The target was an NAD(P)H-dependent oxidoreductase from Ignavibacteria, possibly a single domain of the full protein. Its binding site spanned helix, strand and loop segments and mixed nonpolar side chains with charged ones.

Target sequence: MNIVVVSGSPRPQRTSHQVALEVYNRLNNMENVSVTLLDVKEADFPNLDYVYKKNPSVSDEMKKFSETIAASDGIIIVSPEYNGSFSGALKNAIDYFYGEFSKKVIGVVSVSTGKMGGIRAVMDLQKLILALGAFPLPKYLTTPEVQNLFSNGLLVDDRYGKQMEVFINEFLWLTEAVKNQKEKSLYNIAV

Starting 63-residue minibinder: GPAPSDEEMDEIYDFMEENYDKDGEDTSPDAILARLLLTALEAGNHAALRALLAEARKSKAQQ

Predicted complex (target, then binder):
Amino acid sequence: MNIVVVSGSPRPQRTSHQVALEVYNRLNNMENVSVTLLDVKEADFPNLDYVYKKNPSVSDEMKKFSETIAASDGIIIVSPEYNGSFSGALKNAIDYFYGEFSKKVIGVVSVSTGKMGGIRAVMDLQKLILALGAFPLPKYLTTPEVQNLFSNGLLVDDRYGKQMEVFINEFLWLTEAVKNQKEKSLYNIAV
Amino acid sequence: GPAPSDEEMDEIYDFMEENYDKDGEDTSPDAILARLLLTALEAGNHAALRALLAEARKSKAQQ
């Protein structure tokens, strides 16, 4: 399975990126999973002018985003909660594309320093995922009080680690089910 | 049942931010209400959200 992890914060010293790296590392250690990290900070898309398909000045980063997402079986979006929603940089990057997300399984991981762990970002992302024609994973992962979860770049909270494991397993199960159905449909067309 | 209004949802989110205990160890009435609100939110249970908001408002009025 080909999985994409999106790190959704543009900020320096972004704690949500540690969460994105933990998800990435866990997937990268699994057999039969190929994982790619897409980082909105590194991509650094200008404020939306033309969508990817109509853009006269497509960057290598835009092309990488499009091709990587289009080829994926499923996507995990990791975003901080900024001002009661997901990050503006993430929204800007997503708005360059549309068809690449169609019928993808998309799991959401939210991050905050607060007690609810970014629940408002989750709710807004689920609405966006539906608008893109994708399948939101019903199991999401909030990350409360992220300042307490990592020490020297290592996850030190066992309960959160188990919650992340459950989230990843649910995501992979649904992603595999959808992948198998897509392959079955192609097989039934081929005589 | 009808979804809570945007104002009611903001109030629900603010109450949970103030009172939610992710570890489940806080047994105060407001921490319990915050956990019940999250359960109702996850279930899409609009009637429970409105009823639990009414309980949260009563608790806040006693402070």
């Amino acid at each position: 399975m080909n999985i994409v992890v999106v790190s959704g914060s543009p900020r320096p010293q972004r704690t949500s990126h540690q969460v994105a790296l933990e998800v990435y590392n866990r997937l990268n250690n699994m057999e039969n999973v190929s994982v790619t990290l897409l980082d909105v900070k590194e991509a650094d898309f200008p404020n939306l002018d033309y969508v990817y398909k109509k853009n006269p000045s497509v960057s290598d980063e835009m092309k990488k985003f499009s091709e990587t997402i289009a080829a994926s079986d499923g996507i995990i979006i990791v975003s901080p909660e900024y001002n009661g929603s997901f990050s503006g940089a993430l929204k800007n990057a997503i708005d360059y594309f549309y068809g690449e997300f169609s019928k993808k399984v998309i799991g959401v991981v939210s991050v905050s320093t607060g007690k609810m762990g970014g629940i408002r970002a989750v709710m807004d992302l689920q609405k966006l995922i539906l608008a893109l024609g994708a399948f939101p994973l019903p199991k999401y992962l909030t990350t409360p009080e992220v300042q307490n979860l990592f020490s020297n770049g290592l996850l030190v909270d066992d309960r959160y680690g188990k919650q992340m494991e459950v989230f990843i397993n649910e995501f992979l199960w649904l992603t595999e089910a959808v992948k198998n159905q897509k392959e079955k449909s192609l097989y039934n067309i081929a005589v | 049942g009808p979804a809570p209004s945007d104002e009611e949802m903001d109030e629900i989110y603010d109450f949970m931010e103030e009172n939610y205990d992710k570890d489940g160890e806080d047994t105060s009435p407001d921490a319990i209400l915050a956990r019940l609100l999250l359960t109702a939110l996850e279930a899409g249970n609009h009637a429970a959200l409105r009823a639990l908001l009414a309980e949260a408002r009563k608790s806040k009025a006693q402070q």

All structures and binding effects described here came from computation, not from measurement.

On the target, the site included the loop residues G114, K115 and M116, the helical residues I119, R120 and M123, a stretch from Y140 to E145, and a patch formed by D157, R159, Y160 and Q163. The starting binder covered M116 through M123 mainly with its first two helices, while the loop between them reached P144, D157 and R159. Each variant was built on the incumbent, the best design up to that point, and compared with it.

For the D23->Y variant, predicted binding to the target improved. In the binder's loop, D23 had formed a salt bridge with target R159. Y23 gave up that bridge and a backbone hydrogen bond, but still packed against R159 and hydrogen-bonded to target D157. Binder K22 switched its salt bridge from D157 to E145, and binder L38 gained contact with I119. An aromatic ring lying against arginine may have suited this patch better than a short carboxylate. The variant became the incumbent.

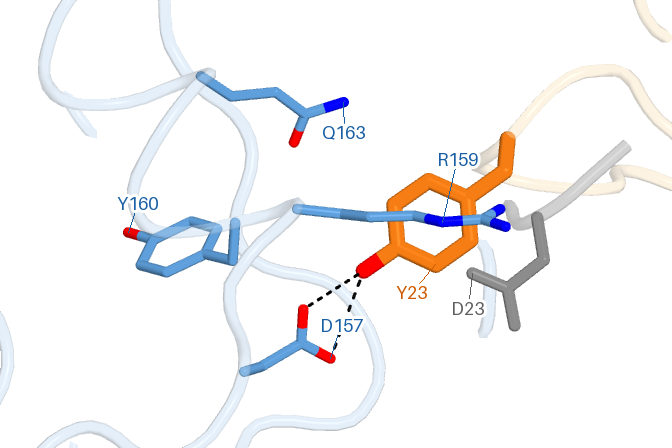
D23->Y near target D157, R159, Y160 and Q163, with the old side chain gray, the new one orange and target residues blue. Each close-up shows one of several predicted models, with close polar atoms joined by dashes; only those that persist from model to model count as bonds in the text.

The combination of E18->V, L38->F and E42->D was, in summary, a predicted setback. V18 in helix 1 kept its backbone hydrogen bond to target K115. In helix 2, F38 added target Y140 to its contacts with M116 and I119, and D42 still packed against and hydrogen-bonded to Y140. The contacts did not explain the decline, and no single substitution could be blamed.

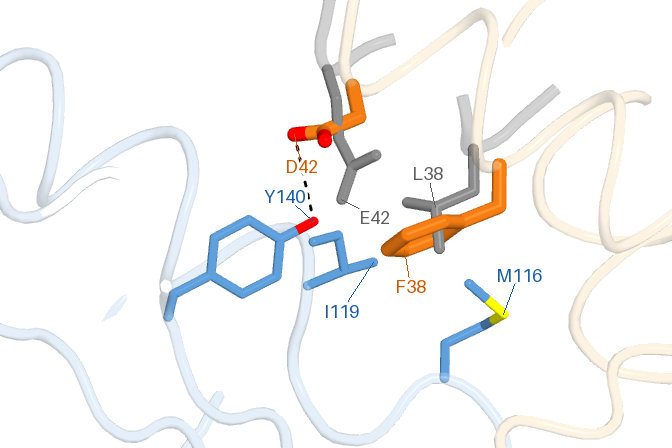
L38->F and E42->D with target M116, I119 and Y140.

If Y23->I was made, binding was expected to be far poorer. The binder no longer had a reliably predicted position on the target. Isoleucine has neither the hydroxyl to bond with target D157 nor a flat ring to lay against R159, and its branching may also have constrained the loop. Hydrophobicity alone appeared insufficient here.

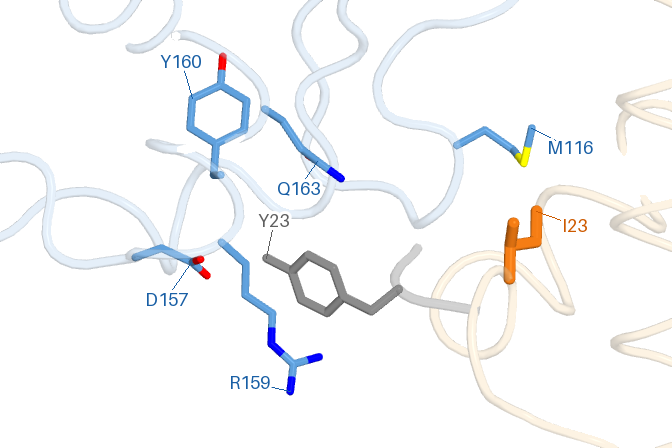
Y23->I, overlaid on the earlier design's pose, with target M116, D157, R159, Y160 and Q163.

Once the binder acquired Y20->H, the modelled complex was less stable. This loop residue packed against target M116 before and after, while binder E17 shifted its packing from M116 to G114 and K115. The smaller, more polar imidazole was probably a weaker partner for methionine than a six-membered ring.

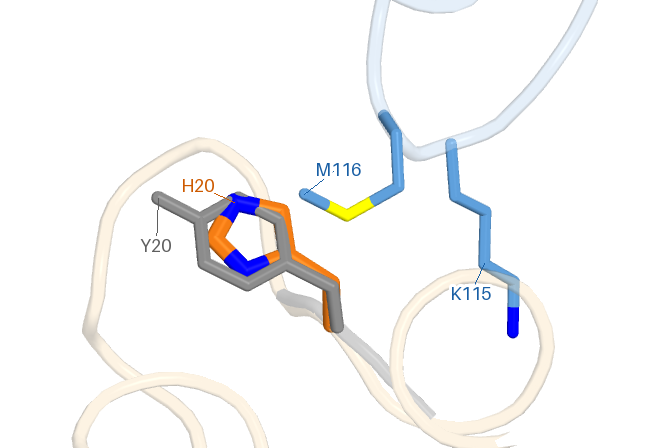
Y20->H beside target K115 and M116.

For the variant carrying M16->L, Y20->F and E25->R, predicted binding deteriorated sharply, and no dependable binding arrangement emerged. Binder M16, in helix 1, and Y20 had both rested on target M116, while E25, in the loop, had formed a salt bridge with target R159. The variant thus altered the packing around M116 and reversed a paired charge at once, and the effects could not be separated.

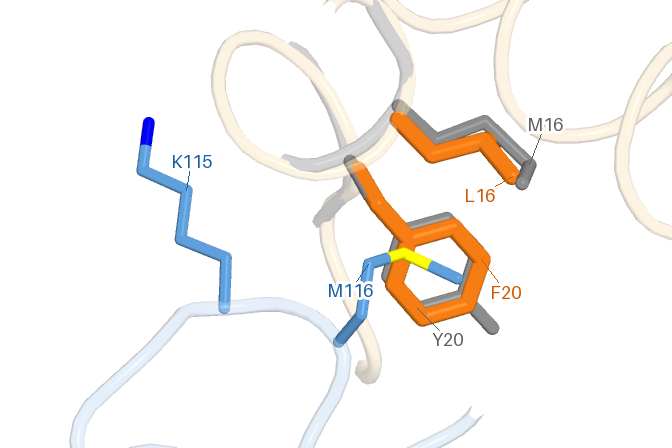
Y20->F and M16->L, overlaid on the earlier design's pose, with target K115 and M116.

In summary, E18->Q was predicted to be a neutral change. This helix 1 position hydrogen-bonded to target K115 through its own backbone, which glutamine did equally. The negative charge seemed to contribute little, and the incumbent was retained.

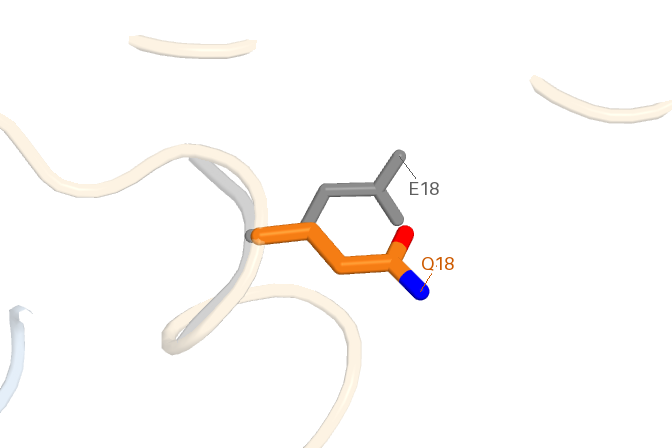
E18->Q, with no target residue near enough to be drawn.

If K22->E was made, binding was predicted to be poorer. The loop residue stayed against target P144 but exchanged its salt bridge with E145 for a hydrogen bond to Q163. That was plausibly an unfavorable trade, since it brought a negative charge into a region bordered by the target's acidic E145 and D157.

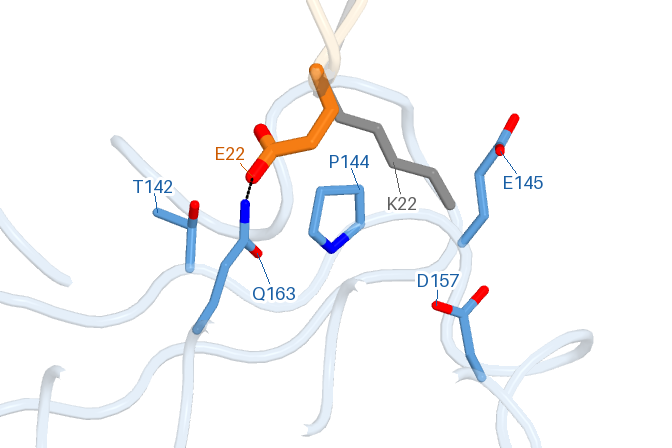
K22->E with target T142, P144, E145, D157 and Q163.

With E17->W in the binder, the modelled complex was far less stable, and its geometry became uncertain. E17, in helix 1, had packed against target M116 and hydrogen-bonded to the backbone of K115, although it lay close to the like charge of target E81. Tryptophan removed that charge, but may have been too bulky to sit against the target loop and could not accept backbone hydrogen bonds as a carboxylate does.

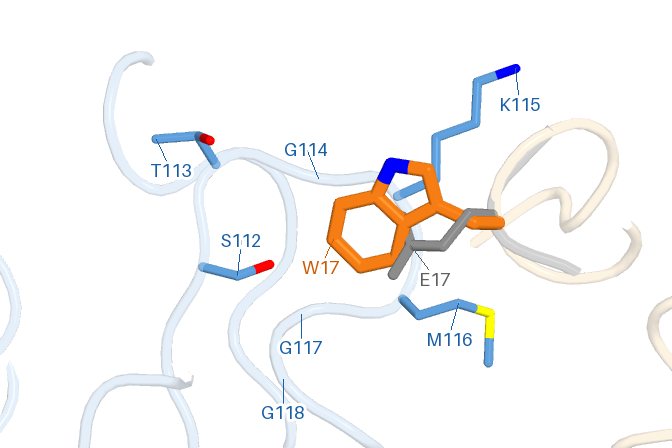
E17->W, overlaid on the earlier design's pose, with target residues S112 through G118.

For the variant combining E18->A, E25->R and L38->M, predicted binding deteriorated. A18 preserved the backbone bond to target K115, and M38 touched M116 and I119 as leucine had. R25 packed against target R159, replacing a salt bridge with two adjacent positive charges, and contacts shifted at binder Y13, E17 and K22. Repulsion was the most evident liability, although the charge reversal was not tested alone.

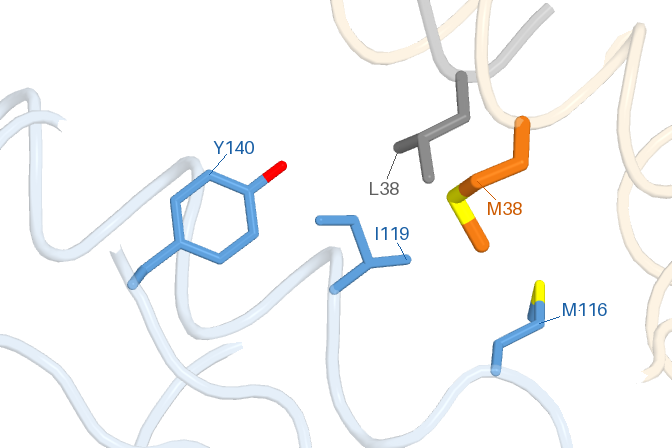
L38->M with target M116, I119 and Y140.

The summary for E25->Y was a large predicted setback. The binder could not be placed on the target with confidence once tyrosine replaced the carboxylate paired with target R159. Charge pairing seemed to matter here, but its loss was not a full explanation, because the preceding variant had kept a defined pose with arginine at this position.

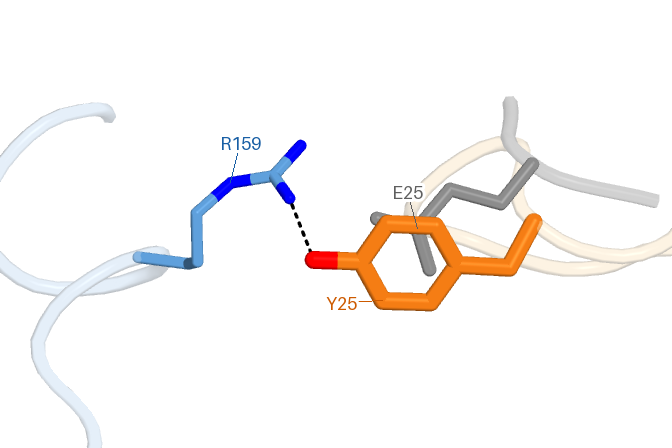
E25->Y beside target R159.

If Y13->H was made, binding was expected to be poorer. Y13, in helix 1, had packed against target I119 and R120. Histidine stayed on R120 and added a hydrogen bond to it, but lost I119. The new polar contact apparently did not compensate for the smaller nonpolar surface.

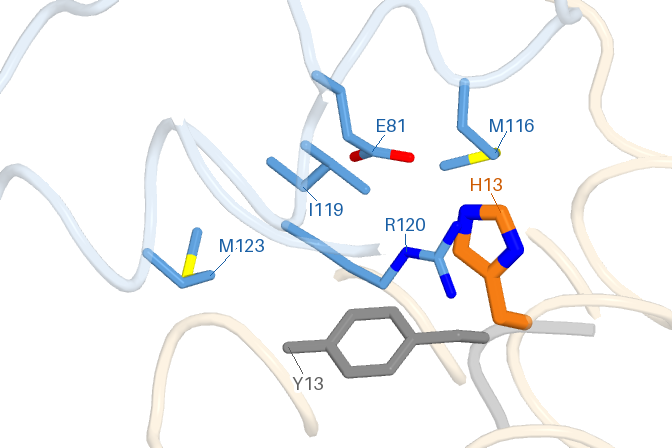
Y13->H with target E81, M116, I119, R120 and M123.

When the binder acquired E17->Y, the computed complex was far less stable. As with tryptophan, no trustworthy pose was obtained. Both results suggested that a large aromatic side chain fitted poorly against the target's K115 and M116 loop, and that glutamate's backbone hydrogen bonding outweighed any cost of lying near target E81.

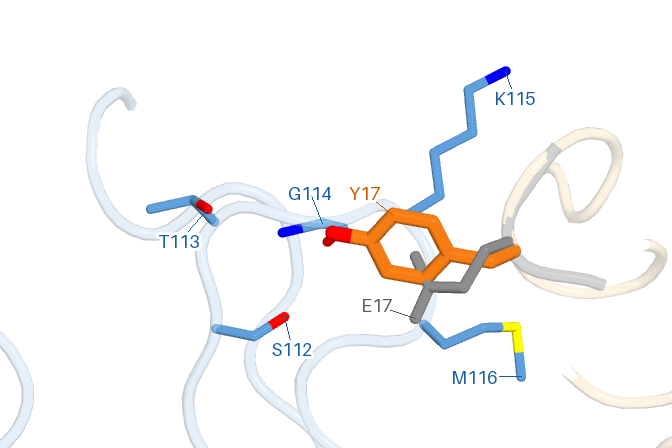
E17->Y, overlaid on the earlier design's pose, with target residues S112 through M116.

For the K22->Y variant, predicted binding improved. Tyrosine gave up the salt bridge to target E145, kept the contact with P144, and both packed against T142 and hydrogen-bonded to its backbone. Neighboring binder Y23 moved its hydrogen bond from D157 to the backbone of Y160. A ring against proline, with a hydroxyl able to reach the strand, probably anchored the loop better than a flexible lysine. This variant, carrying Y22 and Y23, became the incumbent.

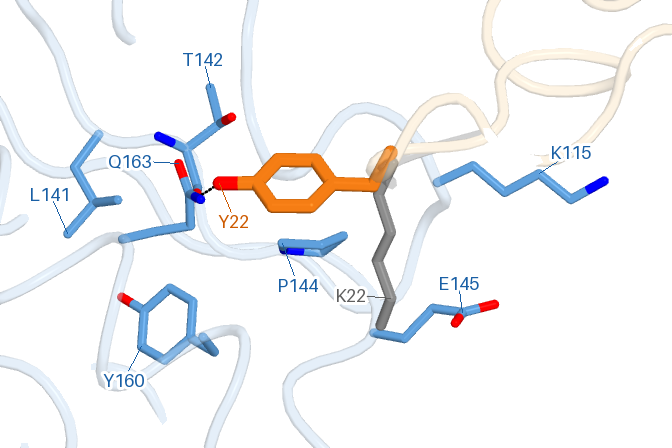
K22->Y with target K115, L141, T142, P144, E145, Y160 and Q163.

In summary, L41->F was a neutral change in predicted binding. In helix 2, leucine had contacted target M123, whereas phenylalanine lay against I119 and R120. Binder Y13 moved from I119 to M116, and binder E17 gained contact with G114 and was no longer close to E81. Packing appeared to be redistributed without net benefit, so the incumbent stood.

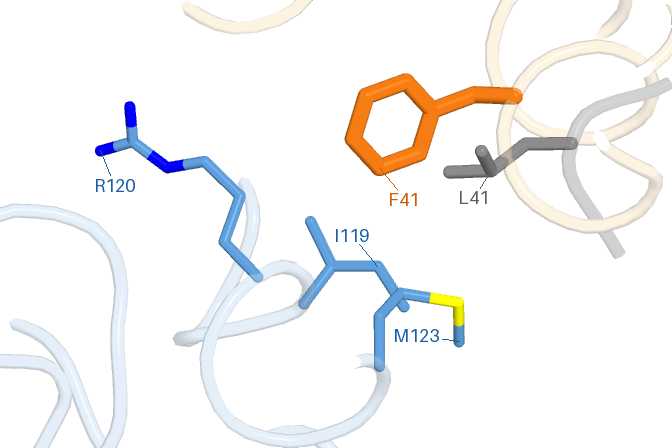
L41->F with target I119, R120 and M123.

If Y20->F, L41->F and R50->L were made together, binding was predicted to be better. F20 remained on target M116, and F41 produced the same rearrangement as it had alone. Position 50, in helix 3, had no consistent target contact as either residue. Because L41->F alone had been neutral, the gain presumably involved Y20->F, R50->L or an interplay among the three, though the contacts did not show how. All three were carried into the new incumbent. The result also showed that F20, present in an earlier unfavorable combination, could be accommodated.

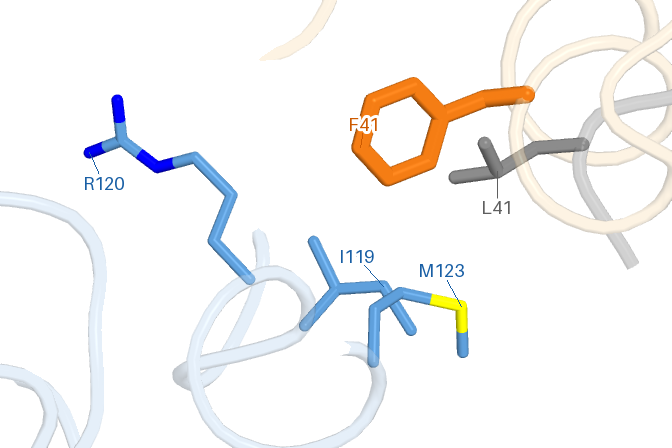
L41->F, as part of the triple substitution, with target I119, R120 and M123.

With Y13->I in the binder, the modelled complex was far less stable. Isoleucine kept target R120 but exchanged M116 for M123. Binder D10 and D14 gained salt bridges with R120, yet Y22 lost its contacts with T142 and Y23 its bond to the Y160 backbone. Losing the large ring may have shifted the binder enough to loosen its loop, a cost the added salt bridges did not appear to offset.

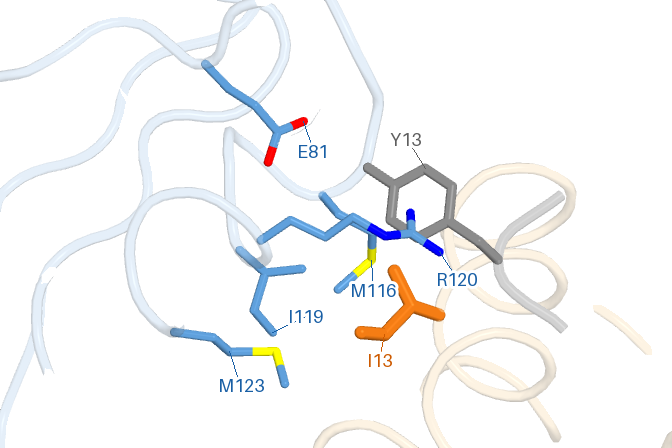
Y13->I with target E81, M116, I119, R120 and M123.

For the E25->I variant, predicted binding deteriorated greatly, leaving the binder's placement unresolved. Isoleucine could not form the salt bridge with target R159, and a branched nonpolar residue may also have disturbed the loop. Every variant that replaced E25 had fared worse, consistent with a preference for negative charge opposite this arginine.

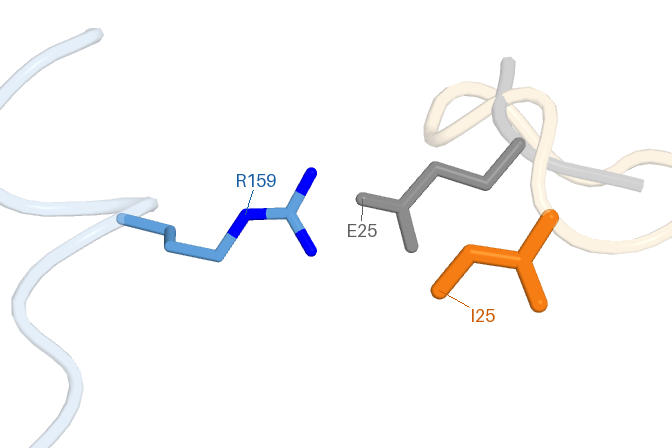
E25->I, overlaid on the earlier design's pose, beside target R159.

The summary for Y22->S was a large setback in predicted binding. Serine still touched target P144 and hydrogen-bonded to the backbone of K115, but both interactions with T142 disappeared, as did the bond from binder Y23 to Y160. A hydroxyl was evidently not enough without the reach and packing surface of the ring.

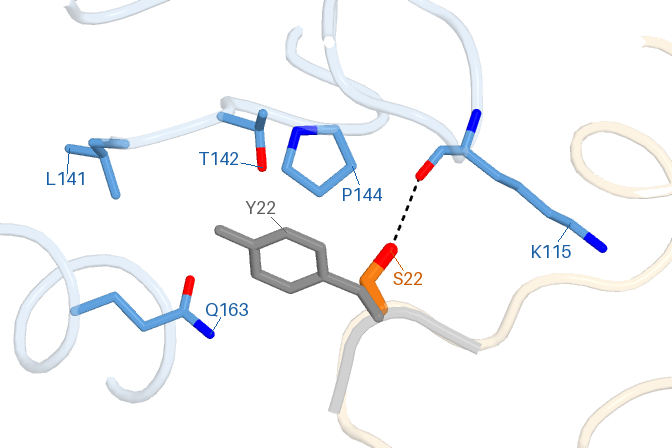
Y22->S with target K115, L141, T142, P144 and Q163.

The best design overall carried Y20->F, K22->Y, D23->Y, L41->F and R50->L. Its predicted binding was far better than that of the starting design, and its interface was modelled with confidence.

Final sequence: GPAPSDEEMDEIYDFMEENFDYYGEDTSPDAILARLLLTAFEAGNHAALLALLAEARKSKAQQ

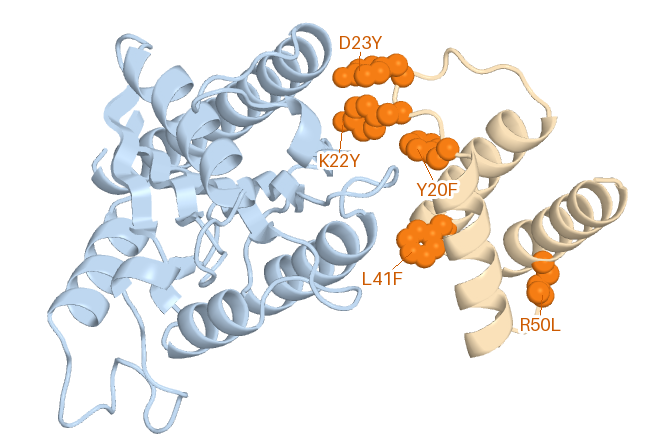
The whole final complex, with the target pale blue, the binder pale orange and side chains that differ from the start shown as orange spheres.

The predictions favored a binder that surrounded target M116 with nonpolar surface, supplied by Y13, M16, F20 and L38, and extended that packing to I119 and R120. Tyrosine was preferred to histidine or isoleucine at binder position 13, and a six-membered ring to histidine at 20. Position 41 accepted leucine or phenylalanine. In the binder's loop, the clearest individual gains came from tyrosines that combined packing with hydrogen bonds to the target backbone: Y22 at T142 and P144, and Y23 at R159 and Y160.

The favored polar contacts were E25 paired with target R159 and E17 bonded to the backbone of K115. Binder E42 also maintained a hydrogen bond to Y140, although its contribution was not isolated. Position 18 bonded through its backbone and tolerated glutamine, while the value of L50 remained unresolved. The predictions argued against bulky aromatics at 17, glutamate or serine at 22, isoleucine at 23 and loss of the acidic side chain at 25.